# Designing a nanobody against a PqqD family chaperone

The target is a lasso peptide biosynthesis PqqD family chaperone from Exiguobacterium.

Target sequence: MMETLKANRKFLRKEDILASEMDGELVMMSVTQGKYFSIGQSGVAIWGLLDQERTITELVHLLQERYEVDEETCRTEVTRFIELLVQKELVEVK

Starting nanobody, numbered sequentially like the target: QVQLQESGGGLVAAGGSLRLSCAASGNTSRIYTMGWYRQAPGKERELVASITTGGTTLYADSVKGRFTISRDNAKNTVYLAMASLKPEDTAVYYCAAWLGERRPFFLADLSAPDYWGQGTQVTVSS

Co-folded model of the target and the binder:
């Protein structure tokens, strides 16, 4: 059930996040929380894709269009990363 | 473990300059981001600036244009050049470090450093 909910749920980056990118790294500030975060190079691509509502499966398939990676590995890592972003209130669940 | 040692604090007149240094020692190979927080009397700690291994910087709005963060990766040392200092900059300045992960997608919470220094006092007199 929990995995089904995550697989069917859509995720969207929150509007109150200010971000600055340099050399494939992203530094972010949550205006609402007054907290700062950073994302490493590969995660910047996911952040960019979350400018609109997307499911985990959609993110995985979009990443596979740009990178040679097997679906299971990509899904595992994307899911873990999205869970972190939601936990830190950088991404909302729709 | 990582140890962080600040230096360079002191008393300076308004409009003056100071340069803080923070050297990291110990198991430094996983340090990805280094930076500075400050805490004025009666206030919460606030992020002043951070810099990643790759050189990406972040500055608090209150210090933009006056403070410059830089980093010597070979020495595991971060610097904060502070210019045009104001009495409002008076605070204890803390060095901070964040570890990176070896996973393909990595998130660091800059509000929760993995390591803190002991702090160095900066006092700006009017």
């Amino acid at each position: 059930m929990m995995e089904t909910l995550k697989a069917n749920r859509k995720f969207l980056r929150k509007e109150d996040i200010l971000a600055s990118e340099m050399d494939g790294e992203l530094v972010m500030m949550s205006v609402t929380q007054g907290k700062y975060f950073s994302i490493g190079q590969s995660g910047v691509a996911i952040w960019g894709l979350l400018d609109q509502e997307r499911t985990i499966t959609e993110l995985v398939h979009l990443l596979q269009e740009r990178y040679e990676v097997d679906e299971e590995t990509c899904r595992t890592e994307v899911t873990r990363f999205i869970e972190l972003l939601v936990q830190k209130e950088l991404v909302e669940v729709k | 473990q990582v140890q962080l040692q600040e230096s360079g604090g002191g008393l300076v007149a308004a409009g003056g300059s100071l340069r803080l240094s923070c050297a990291a020692s110990g198991n430094t190979s996983r340090i990805y981001t280094m930076g500075w927080y400050r805490q004025a009397p009666g206030k919460e700690r606030e992020l002043v600036a951070s810099i990643t291994t790759g050189g990406t910087t972040l500055y608090a709005d209150s210090v933009k244009g006056r403070f410059t963060i830089s980093r010597d990766n070979a020495k595991n040392t971060v610097y904060l050049a502070m210019a045009s200092l104001k009495p409002e900059d008076t605070a204890v300045y803390y060095c901070a470090a964040w570890l990176g992960e070896r996973r393909p997608f990595f998130l660091a919470d800059l509000s929760a450093p993995d390591y803190w220094g002991q702090g160095t006092q900066v006092t700006v007199s009017s």

All structures and binding changes here are computed predictions, not laboratory observations.

1. Binder P104, in CDR3, rests against target E77. How does P104R compare with the starting design, the first reference? It underperforms in silico. No reliable pose emerges, so the cause is uncertain, but a positive charge near an acid is evidently not enough.

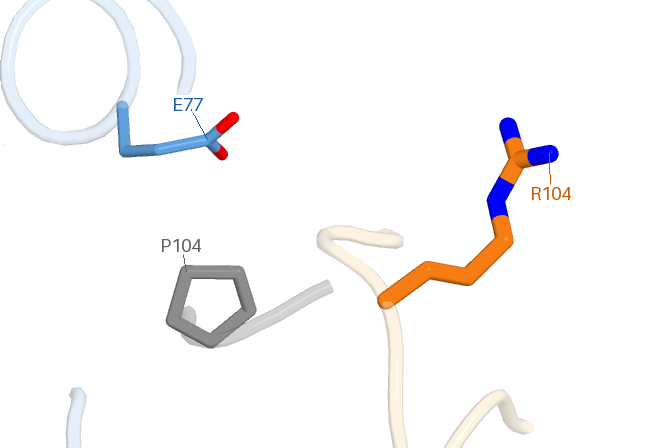
P104R overlaid on the reference pose near target E77, with old side chains gray, new ones orange and target residues blue. Dashes in these pictures mark polar contacts in a single prediction; the text counts only contacts that most of the models share.

2. Binder Y32, in CDR1, hydrogen-bonds to target E25, R103 forms a salt bridge with target E77, and F105 nestles among target S42, G43, I46, E77, V78 and F81. What does Y32V+R103W+F105Y do? It is predicted to weaken binding greatly. The model cannot place this variant with confidence. Lost polar partners or a hydroxyl in a largely nonpolar pocket could be responsible.

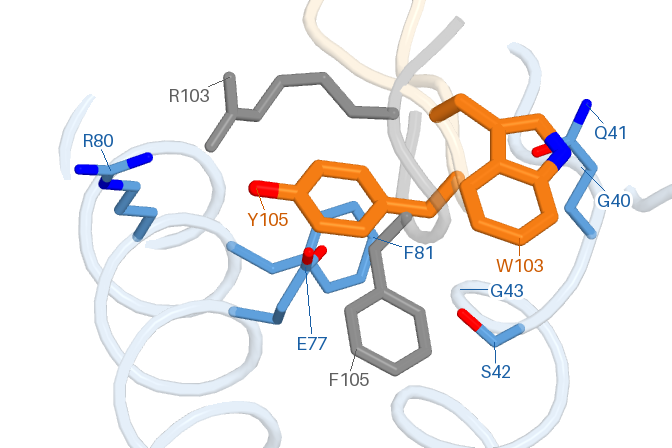
F105Y and R103W near target G43, E77, R80 and F81.

3. Binder A108 pairs backbone to backbone with target S38. What follows from A108T? It far outperforms the reference in silico and replaces it. The contact is unchanged, but threonine's β-branched side chain may favor the extended shape needed to pair with a target strand.

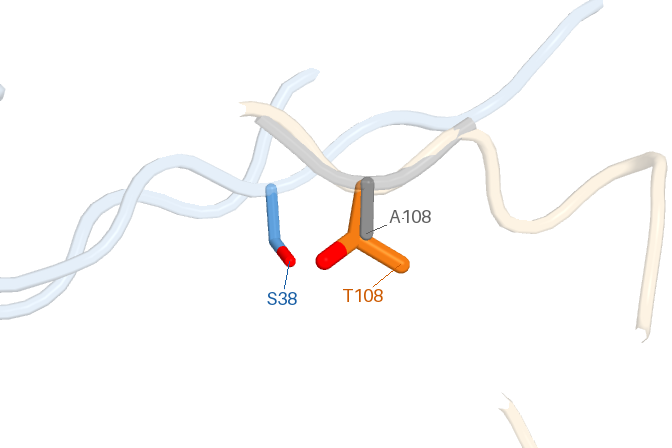
A108T beside target S38.

4. Binder L58, in CDR2, lies against target V27 and Y36, R103 pairs with target E77, and S111 touches target K35. How does L58Y+R103Q+S111W fare? By the model, it is much less likely to bind. Its pose is unresolved, although the added rings might crowd the target's strands.

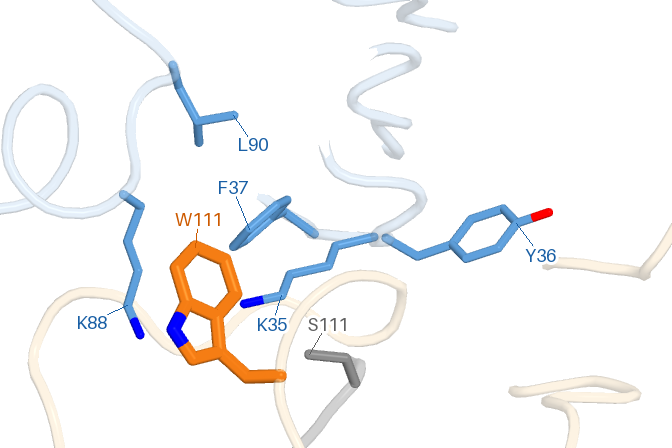
S111W overlaid on the reference pose near target K35, Y36 and F37.

5. Binder T52 hydrogen-bonds to target E25, G100 makes no lasting contact, and P104 touches target E77. What is the effect of T52S+G100P+P104F? Binding is predicted to strengthen, and this becomes the reference. S52 keeps the hydrogen bond, P100 stays off the target, and F104 covers target S42 as well as E77. Binder S111 also gains a hydrogen bond to the target's Y36 backbone. Broader packing or a stiffer loop may help, but no mutation is tested alone.

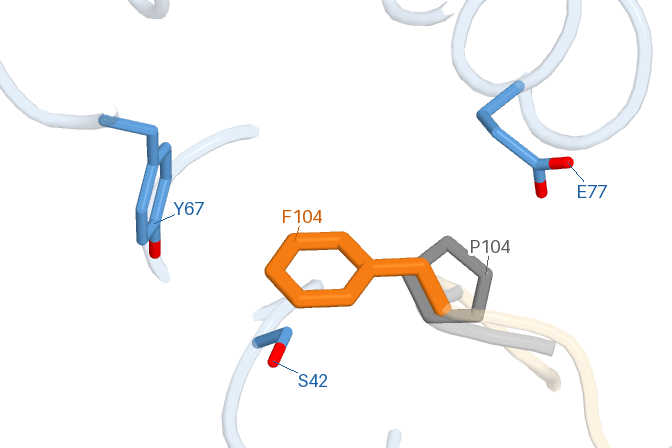
P104F with target S42, Y67 and E77.

6. Binder T56 hydrogen-bonds to target E25 and the M22 backbone, and D109 forms a salt bridge with target K88. Binder L110 pairs with the target's Y36 backbone and leans on Y36 and F37. Where does T56V+D109N+L110F land? It falls far below the reference in silico. There is no dependable pose, but removing both a hydroxyl and a charge plausibly costs polar contacts.

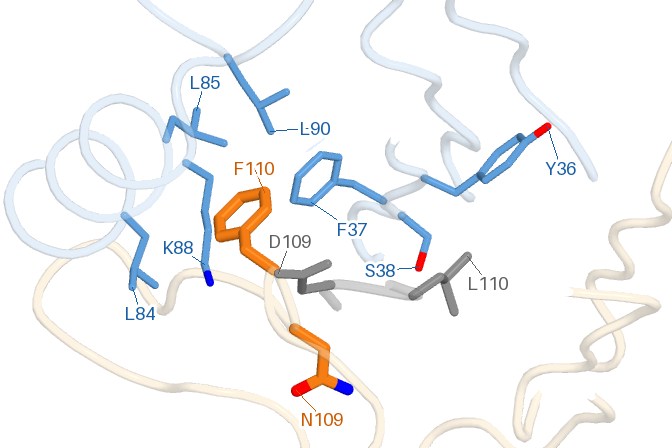
L110F and D109N overlaid on the reference pose near target Y36, F37 and K88.

7. Binder Y32 bonds to target E25, F105 fills the pocket between the target's helices, and S111 meets target K35 and Y36. What happens with Y32S+F105N+S111Y? The model predicts much weaker binding. It settles on no clear arrangement. Small, polar asparagine seems a poor filler for the pocket, though the other mutations may contribute.

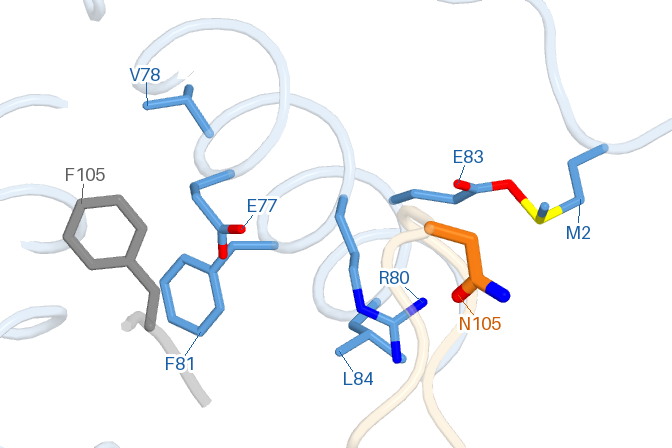
F105N overlaid on the reference pose near target E77, V78 and F81.

8. Binder R103 sits between target E77 and R80, F106 pairs with the target's G40 backbone, and S111 bonds to the target's Y36 backbone. How does R103W+F106N+S111D compare? It underperforms by a wide margin in silico. With the pose uncertain, the contacts offer no explanation.

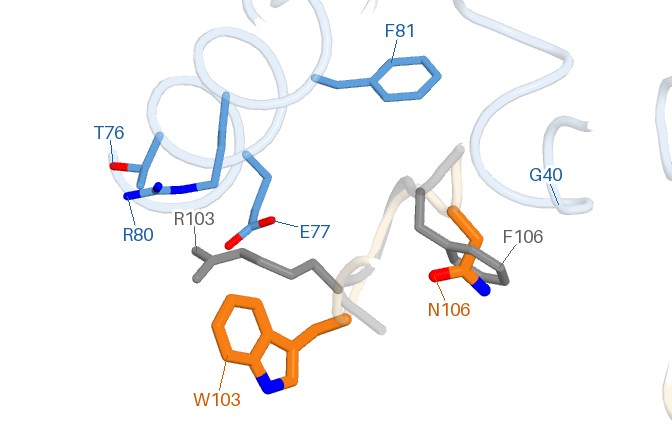
F106N and R103W near target G40, E77 and R80.

9. Binder Y32 and S111 hydrogen-bond to target E25 and Y36 respectively, while G55 grazes target D23. What comes of Y32F+G55R+S111T? This variant is far less likely to bind, by the model. F32 and T111 still touch those partners but lose the hydrogen bonds, and R55 only brushes the target's D23. Exchanging hydrogen bonds for simple contact may explain the drop.

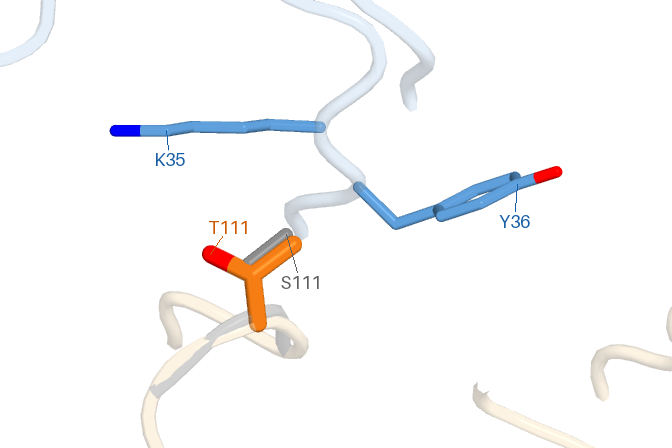
S111T beside target K35 and Y36.

10. Binder L110 lies against target Y36 and F37 and pairs with the Y36 backbone. What does L110K do? Predicted binding weakens sharply. No trustworthy pose results, but this lone mutation suggests that the aromatic patch wants a nonpolar partner rather than a charged one.

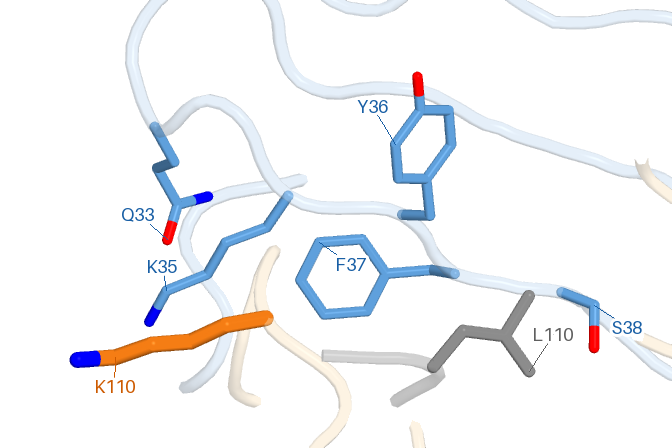
L110K overlaid on the reference pose near target K35, Y36 and F37.

11. Binder Y32 bonds to target E25, F105 occupies the helical pocket, and D109 pairs with target K88. How does Y32H+F105Y+D109E perform? It greatly underperforms in silico. Despite the conservative substitutions, its placement is unclear. F105Y also appears in trial 2, hinting that the pocket dislikes a hydroxyl, but Y32 changes both times too.

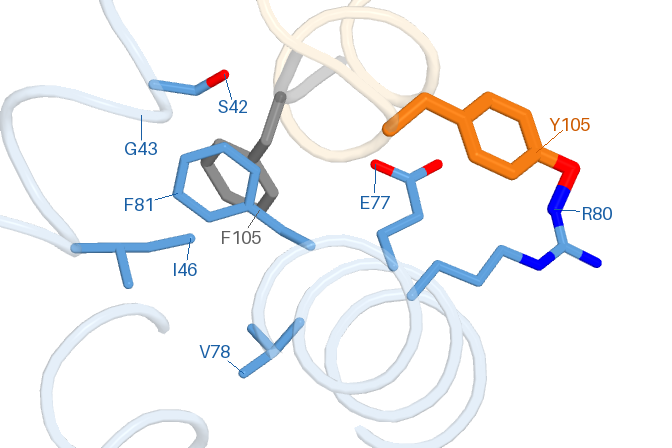
F105Y among target S42, G43, I46, V78 and F81.

12. Binder R102 has no stable contact, R103 pairs with target E77 but lies near the like-charged target R80, and T108 pairs with target S38. What is the result of R102G+R103G+T108I? The model finds it more likely to bind, making it the reference. G103 hardly meets the target, and I108 keeps the backbone pairing. The backbones of G102 and F104 now bond to target R80 and S42 respectively, while binder E101 reaches target L84 and forms a salt bridge with K88. Binder T56 loses its hydrogen bond to target E25, and L107 loses touch with target I39 and L85. Less positive charge and more flexibility may let the loop settle against the helices, though isoleucine could also contribute.

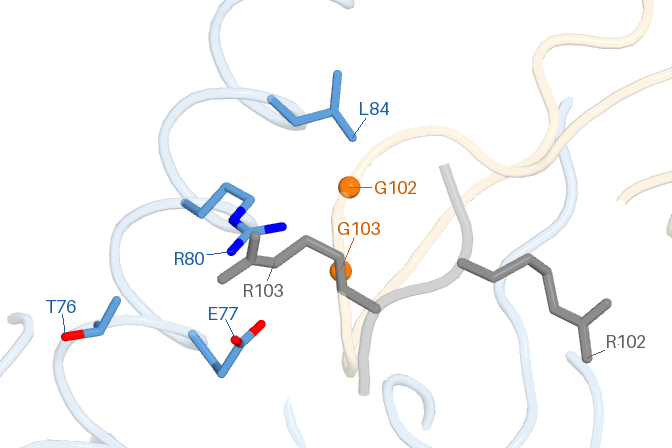
R103G and R102G near target E77, R80 and L84.

13. Binder G102 hydrogen-bonds through its backbone to target R80. What does G102W change? It is predicted to weaken binding. That bond survives, and the T56 and L107 contacts lost in trial 12 return, but binder E101 loses its salt bridge to target K88. The bulky ring may shift the loop away from that pairing.

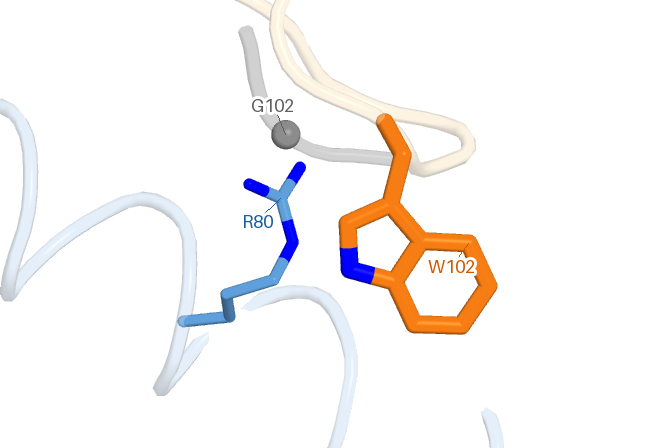
G102W near target R80, with the earlier binder overlaid on the new pose.

14. Binder S52 bonds to target E25, G55 skims target D23, and L58 contacts target V27 and Y36. How does S52F+G55I+L58R fare? In silico, it trails the reference badly. F52 touches target S38 instead of bonding to E25, while I55 and R58 keep their predecessors' contacts. Binder T56 loses its bond to target M22, and framework L47 leaves target Y36. The larger side chains probably disturb the fit around CDR2.

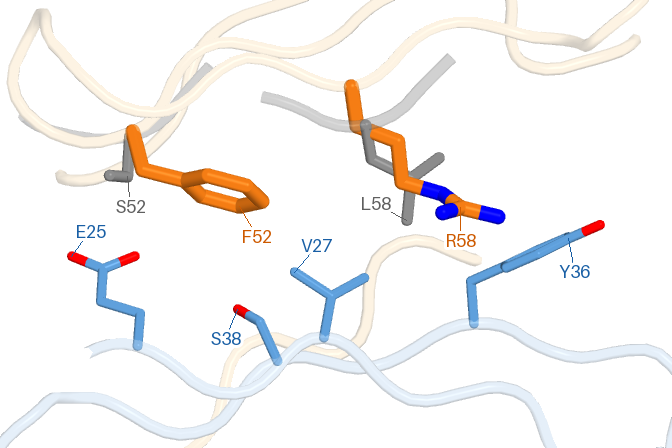
L58R and S52F with target E25, V27, Y36 and S38.

15. Binder E101 and D109 both form salt bridges with target K88, and I108 pairs with target S38. What follows from E101M+I108L+D109F? By the model, binding becomes much less likely. The pose is undetermined, but losing both acids and the β-branch at 108 are plausible causes.

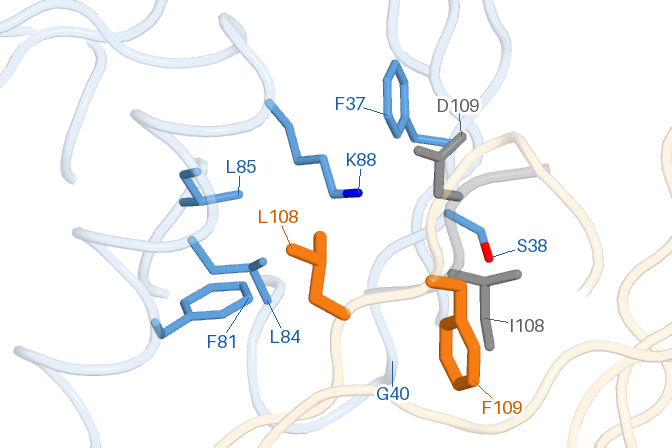
I108L and D109F overlaid on the reference pose near target F37, S38 and K88.

16. Binder I108 meets target S38 through its backbone. How does I108A compare? It underperforms in silico. The pairing persists, while binder L107 shifts from target F37 toward I39 and F81. As in trial 3, a β-branched residue does better than alanine, perhaps by steadying the strand.

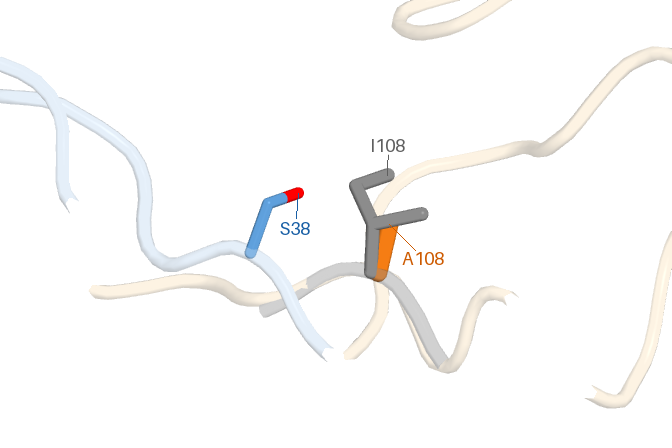
I108A beside target S38.

17. Binder F104 touches target S42 and E77 and hydrogen-bonds to both through its backbone. What is the effect of F104M? Predicted binding is about the same, and the reference keeps F104. Methionine retains the hydrogen bonds and the packing against target E77, though not against S42, so a ring appears dispensable here.

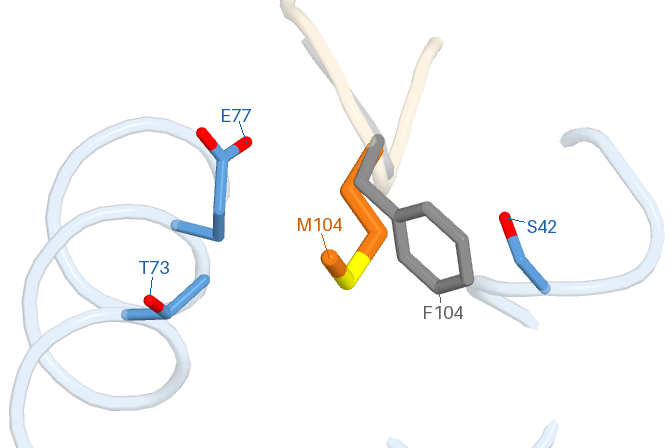
F104M with target S42, T73 and E77.

18. Binder G54 grazes target E25, T56 bonds to the target's M22 backbone, and D109 pairs with target K88. What does G54K+T56H+D109L do? The model predicts a large weakening of binding. K54 only brushes target Q41, H56 bonds to target E25 instead of M22, and L109 touches target K35 and F37 without a salt bridge. Binder L47 and L58 also leave target Y36. These losses probably outweigh the new contacts.

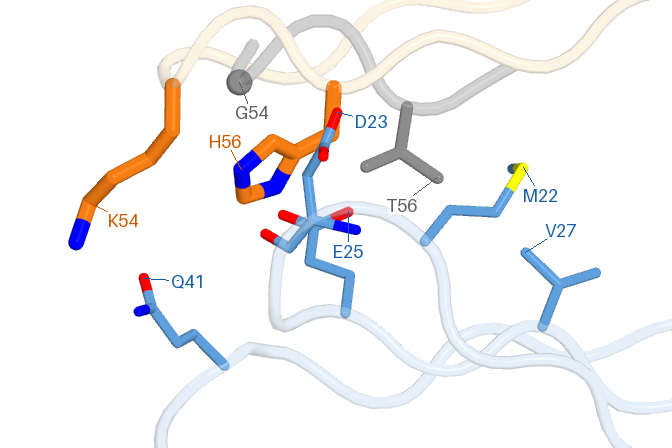
T56H and G54K near target M22, E25 and Q41.

The best design comes from trial 12 and far outperforms the start in silico, with a confidently modelled interface. It carries T52S+G100P+R102G+R103G+P104F+A108I.

Final sequence: QVQLQESGGGLVAAGGSLRLSCAASGNTSRIYTMGWYRQAPGKERELVASISTGGTTLYADSVKGRFTISRDNAKNTVYLAMASLKPEDTAVYYCAAWLPEGGFFFLIDLSAPDYWGQGTQVTVSS

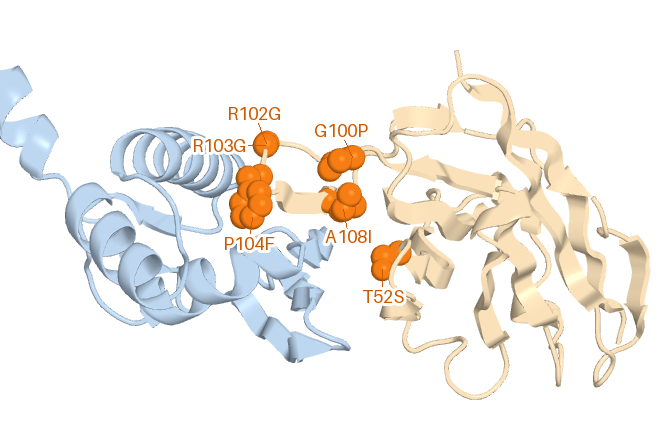
The final complex, with the target pale blue, the binder pale orange and side chains that differ from the start as orange spheres.

The predictions favor a CDR3 whose backbone at 106, 108 and 110 pairs with target G40, S38 and Y36, with β-branched threonine or isoleucine at 108. Binder F105 fills the pocket by target I46, V78 and F81, while L107 and L110 cover target F37. Position 104 accepts phenylalanine or methionine. Acids at binder 101 and 109 complement target K88, and glycines at 102 and 103 suit the stretch beside target R80. On the target's strands, the model favors hydroxyls at binder 32, 52 and 56 facing target E25 and M22, and leucine at 58 against target V27 and Y36.

Single mutations argue against alanine at binder 108, tryptophan at 102, lysine at 110 and, in the starting loop, arginine at 104. Combined mutations suggest, less firmly, avoiding polar groups at 105, bulkier residues in CDR2 or at 111, and loss of the acid at 109.